# Substitutions in a minibinder against a Rhodococcus LytR C-terminal domain-containing protein

The target is a LytR C-terminal domain-containing protein from Rhodococcus.

Target sequence: STSSLTGLAPASAAPVRVFNNSEVAGLAAQTASLLEDDGFTISETGNYSDGLIATTSVFYGTGRGEQETAEAVAAALGVTAQPRFAGIADSSPGVIVIVTSQ

Starting binder sequence: MKELIRKAPPFIVVLDGKAYTLKDLYEERDLEVIRRAINILRRRIPKMKKPKLRRNAEAFLKIAELIFEEVKAEAQ

Backbone model:
């Protein structure tokens, strides 16, 4: 692992996908920019419209590095990382961040 | 109740990383979970601007409230 304090991302970090589940325009893009500043690779931004996510949440699947990356992302955002729930389990590889305005 | 749940538009509420459909709320019968789902929906629905999202959320809330009352009555 790297000793860089400005980069919370592990050296072998999985890509991160960020989705907005709020009425705040651009929240996913803003979050993605902050995570890029911390050294994470953002592979996708978009909207989550299939339900309501109560709090900003970080989800990992079973791919290499996903849990470690999700834990680092969650730390950067001040939240916890959790396994993917069934509705997103088959989604593309990478850490999934769903941001909400609470 | 089962007919209402079956006919409802698809929608989920995620609490503490766990996704709940109406079927999940009905079958699991956990008043605290149902209450939390209702509370967050009541707070967020007035802010929703996309009509389909809002309608689906409102349908979920209405049925969740009915599930809550049924489960509450059984616990008494």

All structures and binding outcomes here are computed predictions, not measurements.

## 1. Positions 17 and 40

The starting binder, the initial template, receives G to N at position 17 and I to W at position 40. Loop residue G17 grazes target F59, Q82 and F85, while I40, in helix 3, rests against target L52 and A54. If these substitutions are introduced, the predicted verdict is severe impairment. No reliable complex emerges, possibly because one or both larger side chains lack room.

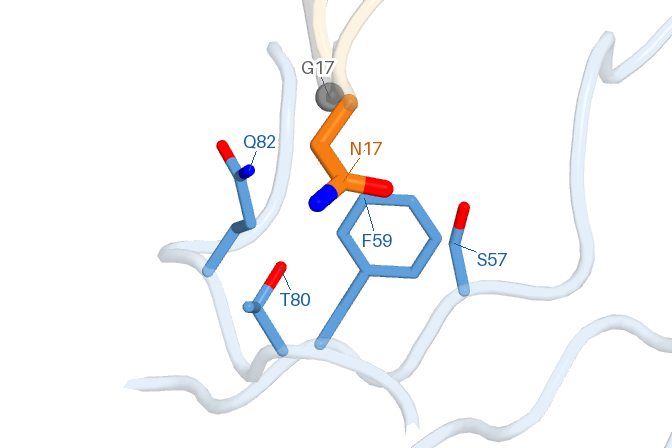
G to N at position 17, overlaid on the template's pose, with the old residue gray, the new one orange and target S57, F59, T80 and Q82 blue. Dashes in these pictures mark polar contacts in a single prediction; only those that persist from model to model count as bonds in the text.

## 2. Positions 13 and 44

This variant carries V to I at position 13 and R to M at position 44. V13, in strand 1, brushes target L52. R44, in helix 3, contacts target L52 and hydrogen-bonds to target N21 and the I53 backbone. The changes sharply decrease predicted affinity. The binder's placement becomes uncertain, plausibly because methionine cannot supply arginine's side-chain hydrogen bonds.

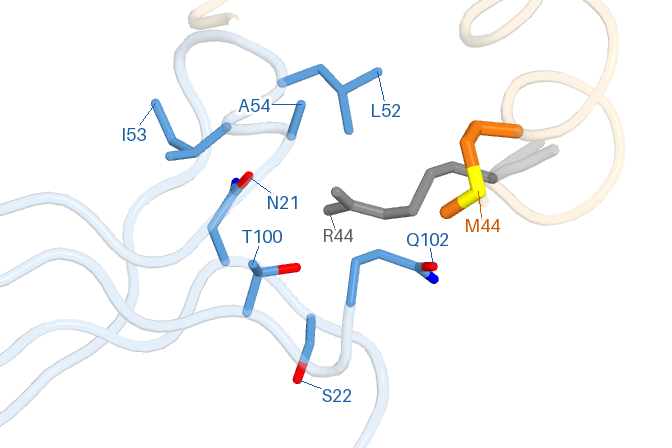
R to M at position 44, with target N21, L52 and I53.

## 3. Positions 44 and 47

R to M at position 44 now accompanies K to R at position 47. R44 bonds to target N21 and I53, whereas K47, a helical turn away, only skims target E23 and Q102. Once both are introduced, the binder is expected to become much weaker. No dependable pose results, suggesting that arginine at 47 cannot stand in for R44.

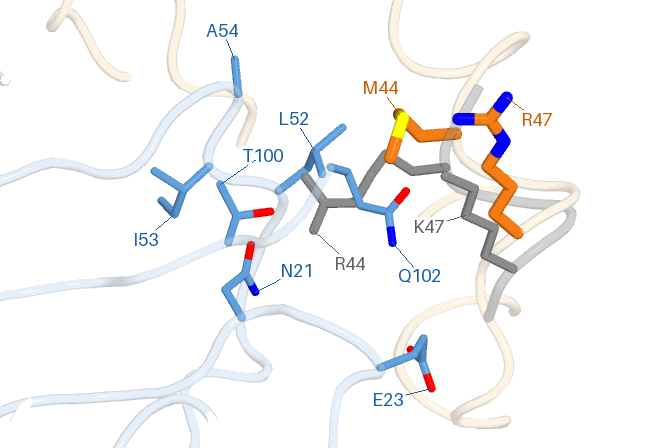
R to M at position 44 and K to R at position 47, with target N21, E23, I53 and Q102.

## 4. Positions 44 and 47

The same hydrogen-bonding arginine and peripheral lysine change through R to S at position 44 and K to Q at position 47. For modelled binding, the pair is very harmful. The complex is again poorly defined; serine is polar but probably too short to reach arginine's partners.

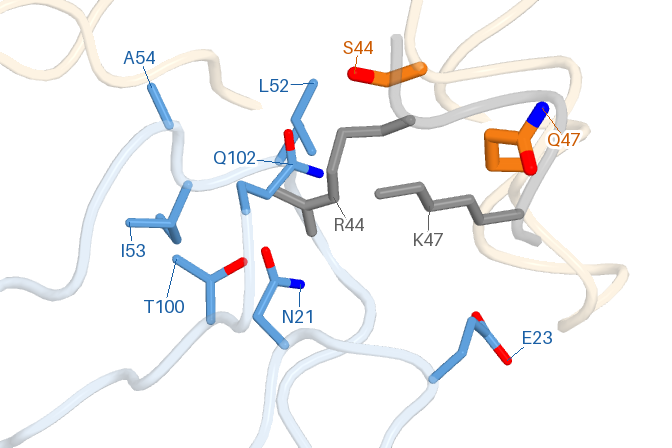
R to S at position 44 and K to Q at position 47, with target N21, E23, I53 and Q102.

## 5. Positions 40 and 47

I to F at position 40 replaces a side chain lying on target L52 and A54, and K to Y at position 47 replaces one skimming target E23 and Q102. Checked in silico, the variant looks like a downgrade. F40 keeps both contacts and binder M48 gains target L52, but binder L41 loses that leucine and R44 loses a hydrogen bond to target N21. Aromatic bulk may displace the helix.

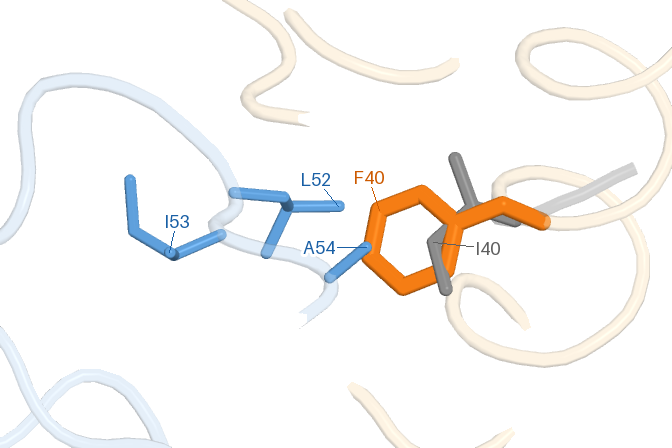
I to F at position 40, with target L52, I53 and A54.

## 6. Positions 12 and 63

The still unchanged template receives I to V at positions 12 and 63. I12, in strand 1, pairs its backbone with target D50 and L52 and leans on target F85; I63, in helix 4, has no stable target contact. If both are introduced, the predicted verdict is improvement, and this variant becomes the template. V12 keeps the backbone bonds without the F85 contact, and binder F11 gains target D50. A smaller side chain may let the strand settle better, although neither substitution is tested alone.

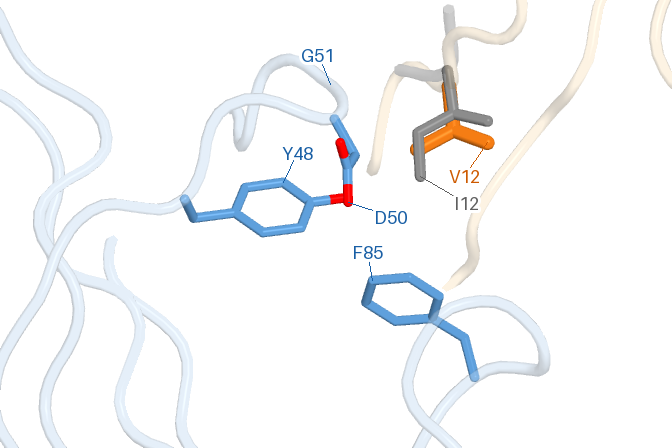
I to V at position 12, with target Y48, D50, G51 and F85.

## 7. Positions 11 and 44

The substitutions are F to S at position 11 and R to D at position 44. Loop residue F11 covers target D50, G51 and L52; in this template, R44 contacts target L52 and hydrogen-bonds to target T100. The changes greatly decrease computed affinity. No credible pose remains, perhaps because two short polar residues cannot cover target L52 or reach T100.

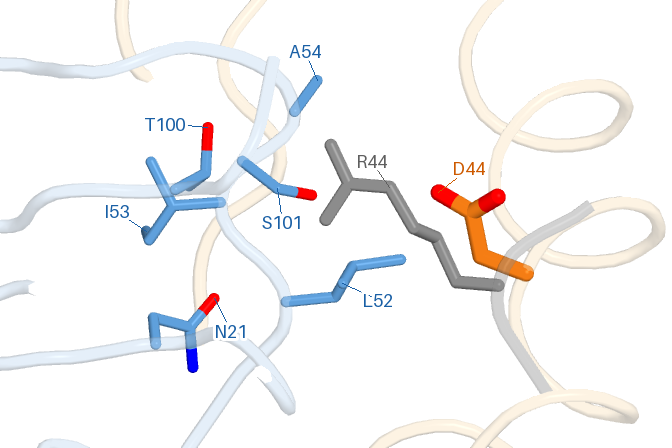
R to D at position 44, with target N21, L52, I53 and T100.

## 8. Positions 49 and 50

This variant has K to R at loop positions 49 and 50. K49 lightly touches target E23, and K50 grazes target N47 and S49. With both introduced, the binder is predicted to be neither appreciably tighter nor weaker, so the template stays. R50 lies against target N47 and hydrogen-bonds to it and to the target S22 backbone. Such peripheral bonds may merely replace bonds to water.

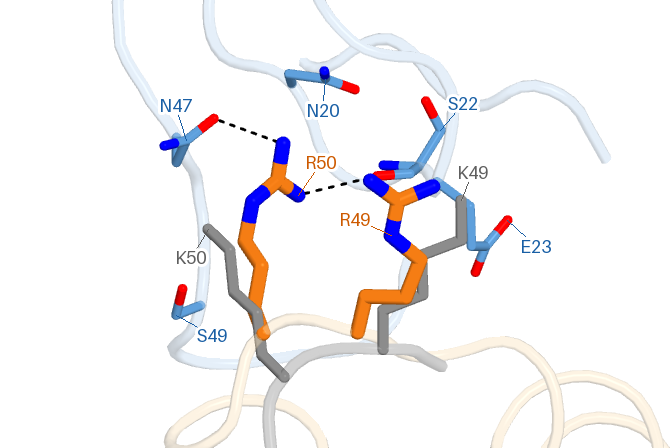
K to R at positions 49 and 50, with target S22, E23, N47 and S49.

## 9. Positions 19 and 44

A to V at position 19 is paired with R to D at position 44. A19, in strand 2, sits against target F85, while R44 engages target L52 and T100. For predicted binding, the combination is highly damaging. The binder cannot be placed reliably, as with every replacement of R44, which makes loss of the arginine the likelier cause.

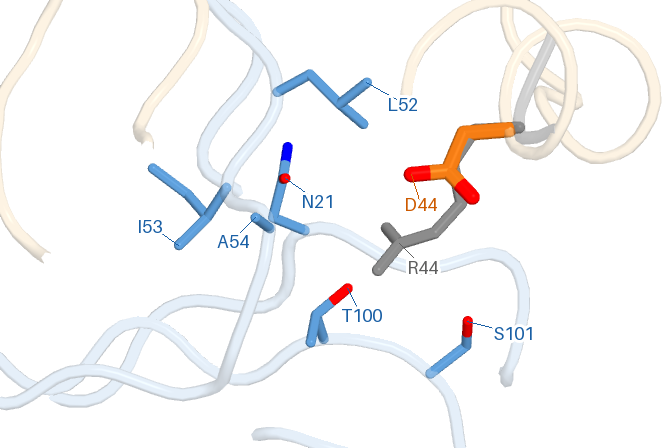
R to D at position 44, overlaid on the template's pose, with target N21, L52 and T100.

## 10. Positions 14 and 16

V to P at position 14 comes with D to E at position 16. V14, in strand 1, pairs its backbone with target L52 and A54 and contacts target I53 and F85; loop residue D16 brushes target Q82. In silico, this looks like a major downgrade. The binder adopts a different pose, with P14 against target L34 and L77 and E16 lacking a steady partner. Proline has no amide hydrogen and probably breaks the strand pairing.

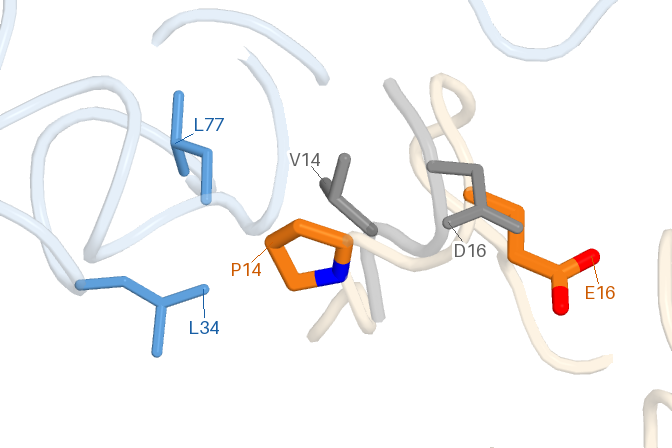
V to P at position 14 and D to E at position 16, with the template overlaid on the variant's pose beside target L34 and L77.

## 11. Positions 15 and 49

This variant combines L to A at position 15 with K to L at position 49. L15, in strand 1, scarcely meets target A54, and K49 grazes target E23. If both are introduced, the computed verdict is strong impairment. A15 remains marginal, and L49 gains a backbone hydrogen bond to target E23. These contacts do not explain the result; L15 may support the binder's own fold.

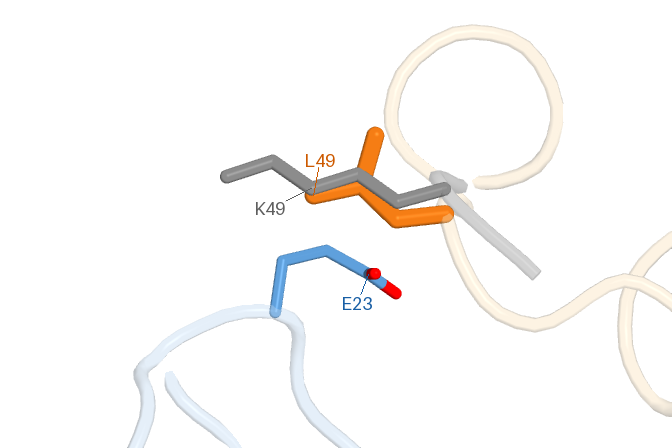
K to L at position 49, with target E23.

## 12. Positions 19 and 40

A to V at position 19 alters the residue on target F85, and I to L at position 40 alters the one on target L52 and A54. Together, the changes decrease predicted affinity. Both new residues keep those contacts, and binder M48 gains target L52. With no contact lost, the cause is unclear, though branched valine may fit poorly beside target F85.

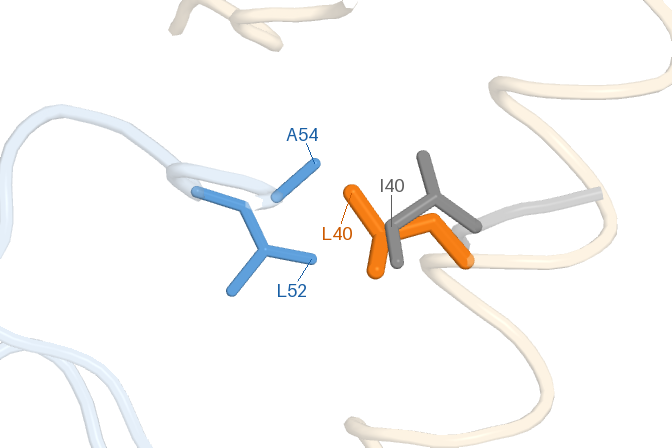
I to L at position 40, with target L52 and A54.

## 13. Positions 34 and 40

Helix 3 receives I to T at position 34 and I to L at position 40. I34 has no persistent target contact, while I40 rests on target L52 and A54. Once both are introduced, the binder is predicted to bind more tightly and becomes the template. L40 keeps those contacts, and binder M48 again reaches target L52. Variant 12 shares L40, so the difference suggests a cost of V19, an indirect benefit of T34, or both.

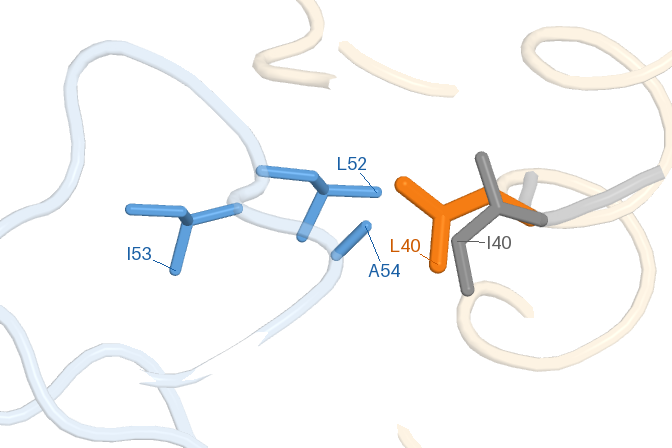
I to L at position 40, with target L52, I53 and A54.

## 14. Positions 11 and 17

The substitutions are F to L at position 11 and G to A at position 17. F11 spans target D50, G51 and L52, and G17 skims target F59, Q82 and F85. For modelled binding, the pair is very harmful. L11 retains only target G51 and binder L53 loses target S49, although A17 meets target Q82 and binder R44 regains bonds to target N21. Leucine may cover the strand less well than a flat ring, or the loop may need glycine's flexibility.

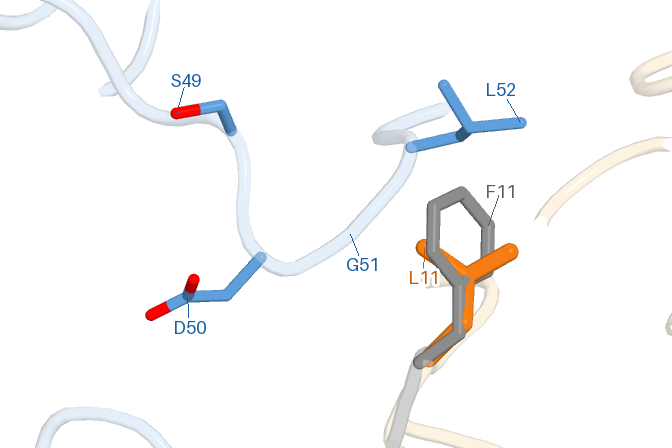
F to L at position 11, with target S49, D50, G51 and L52.

## 15. Positions 12 and 21

V to I at position 12 accompanies T to D at position 21. V12 pairs its backbone with target D50 and L52; loop residue T21 has no stable target contact. Checked in silico, the variant looks like a downgrade. I12 keeps the pairing and regains target F85. This agrees with variant 6 in suggesting a preference for valine, though the added charge could also be responsible.

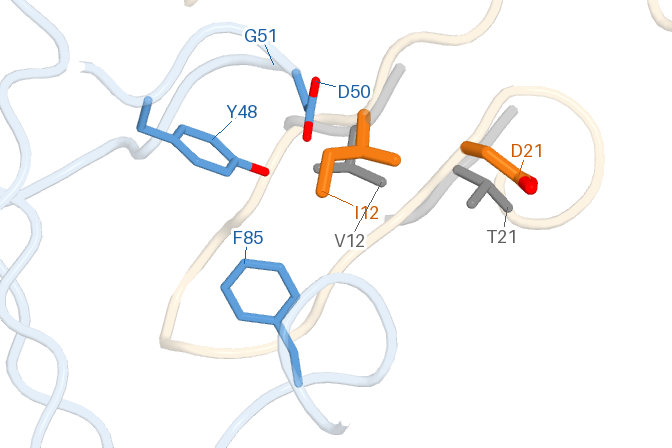
V to I at position 12 and T to D at position 21, with target Y48, D50, G51 and F85.

## 16. Positions 19 and 21

This variant carries A to G at position 19 and T to V at position 21. A19 lies against target F85, while T21 lacks a steady target partner. If both are introduced, the predicted verdict is improvement, and both are retained. G19 only grazes target F85, V21 makes no lasting target contact, and binder F11 loses target D50. The contacts do not explain the gain, though extra room for target F85 would also fit the poorer results with V19.

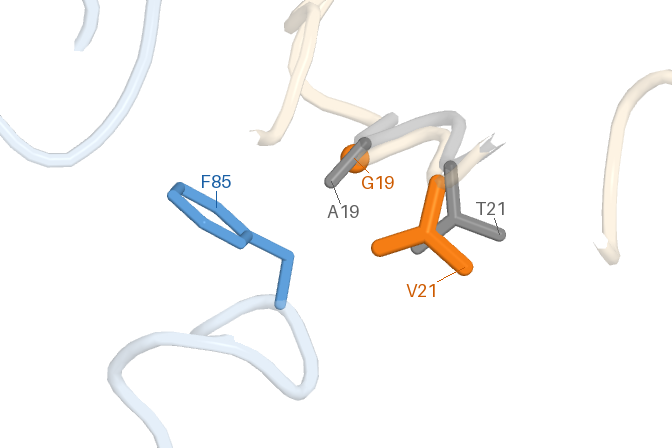
A to G at position 19 and T to V at position 21, with target F85.

## What the predictions favor

Variant 16 is the best design, with a confidently modelled interface and far better predicted binding than the start. It carries forward V12, G19, V21, T34 and L40.

Final binder sequence: MKELIRKAPPFVVVLDGKGYVLKDLYEERDLEVTRRAINLLRRRIPKMKKPKLRRNAEAFLKVAELIFEEVKAEAQ

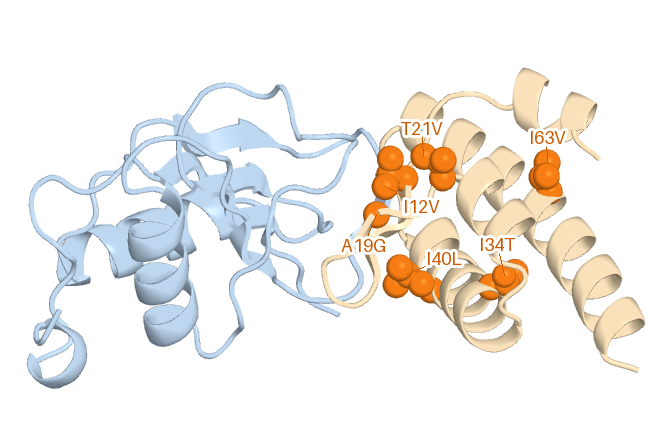
The final complex, with the target pale blue, the binder pale orange and side chains that differ from the start as orange spheres.

The predictions favor a binder strand whose V12 and V14 pair with the backbone of target D50, L52 and A54; in the final model, both valines also touch target F85. Hydrophobic binder residues surround target L52: aromatic F11 and the non-aromatic L40, L41 and M48. Position 44 appears to need arginine, long enough to lie along target L52 while hydrogen-bonding to target T100 and the I53 backbone. At the edges, binder D16 makes a backbone hydrogen bond to target Q82, and binder L53 contacts target S49. Glycine appears to suit binder positions 17 and 19.

The models disfavor variants that replace binder R44, F11 or L15, put proline at 14, or place an aromatic ring at 40, and extra peripheral hydrogen bonds bring no evident benefit. Because every variant carries two substitutions, each single-position preference remains an inference.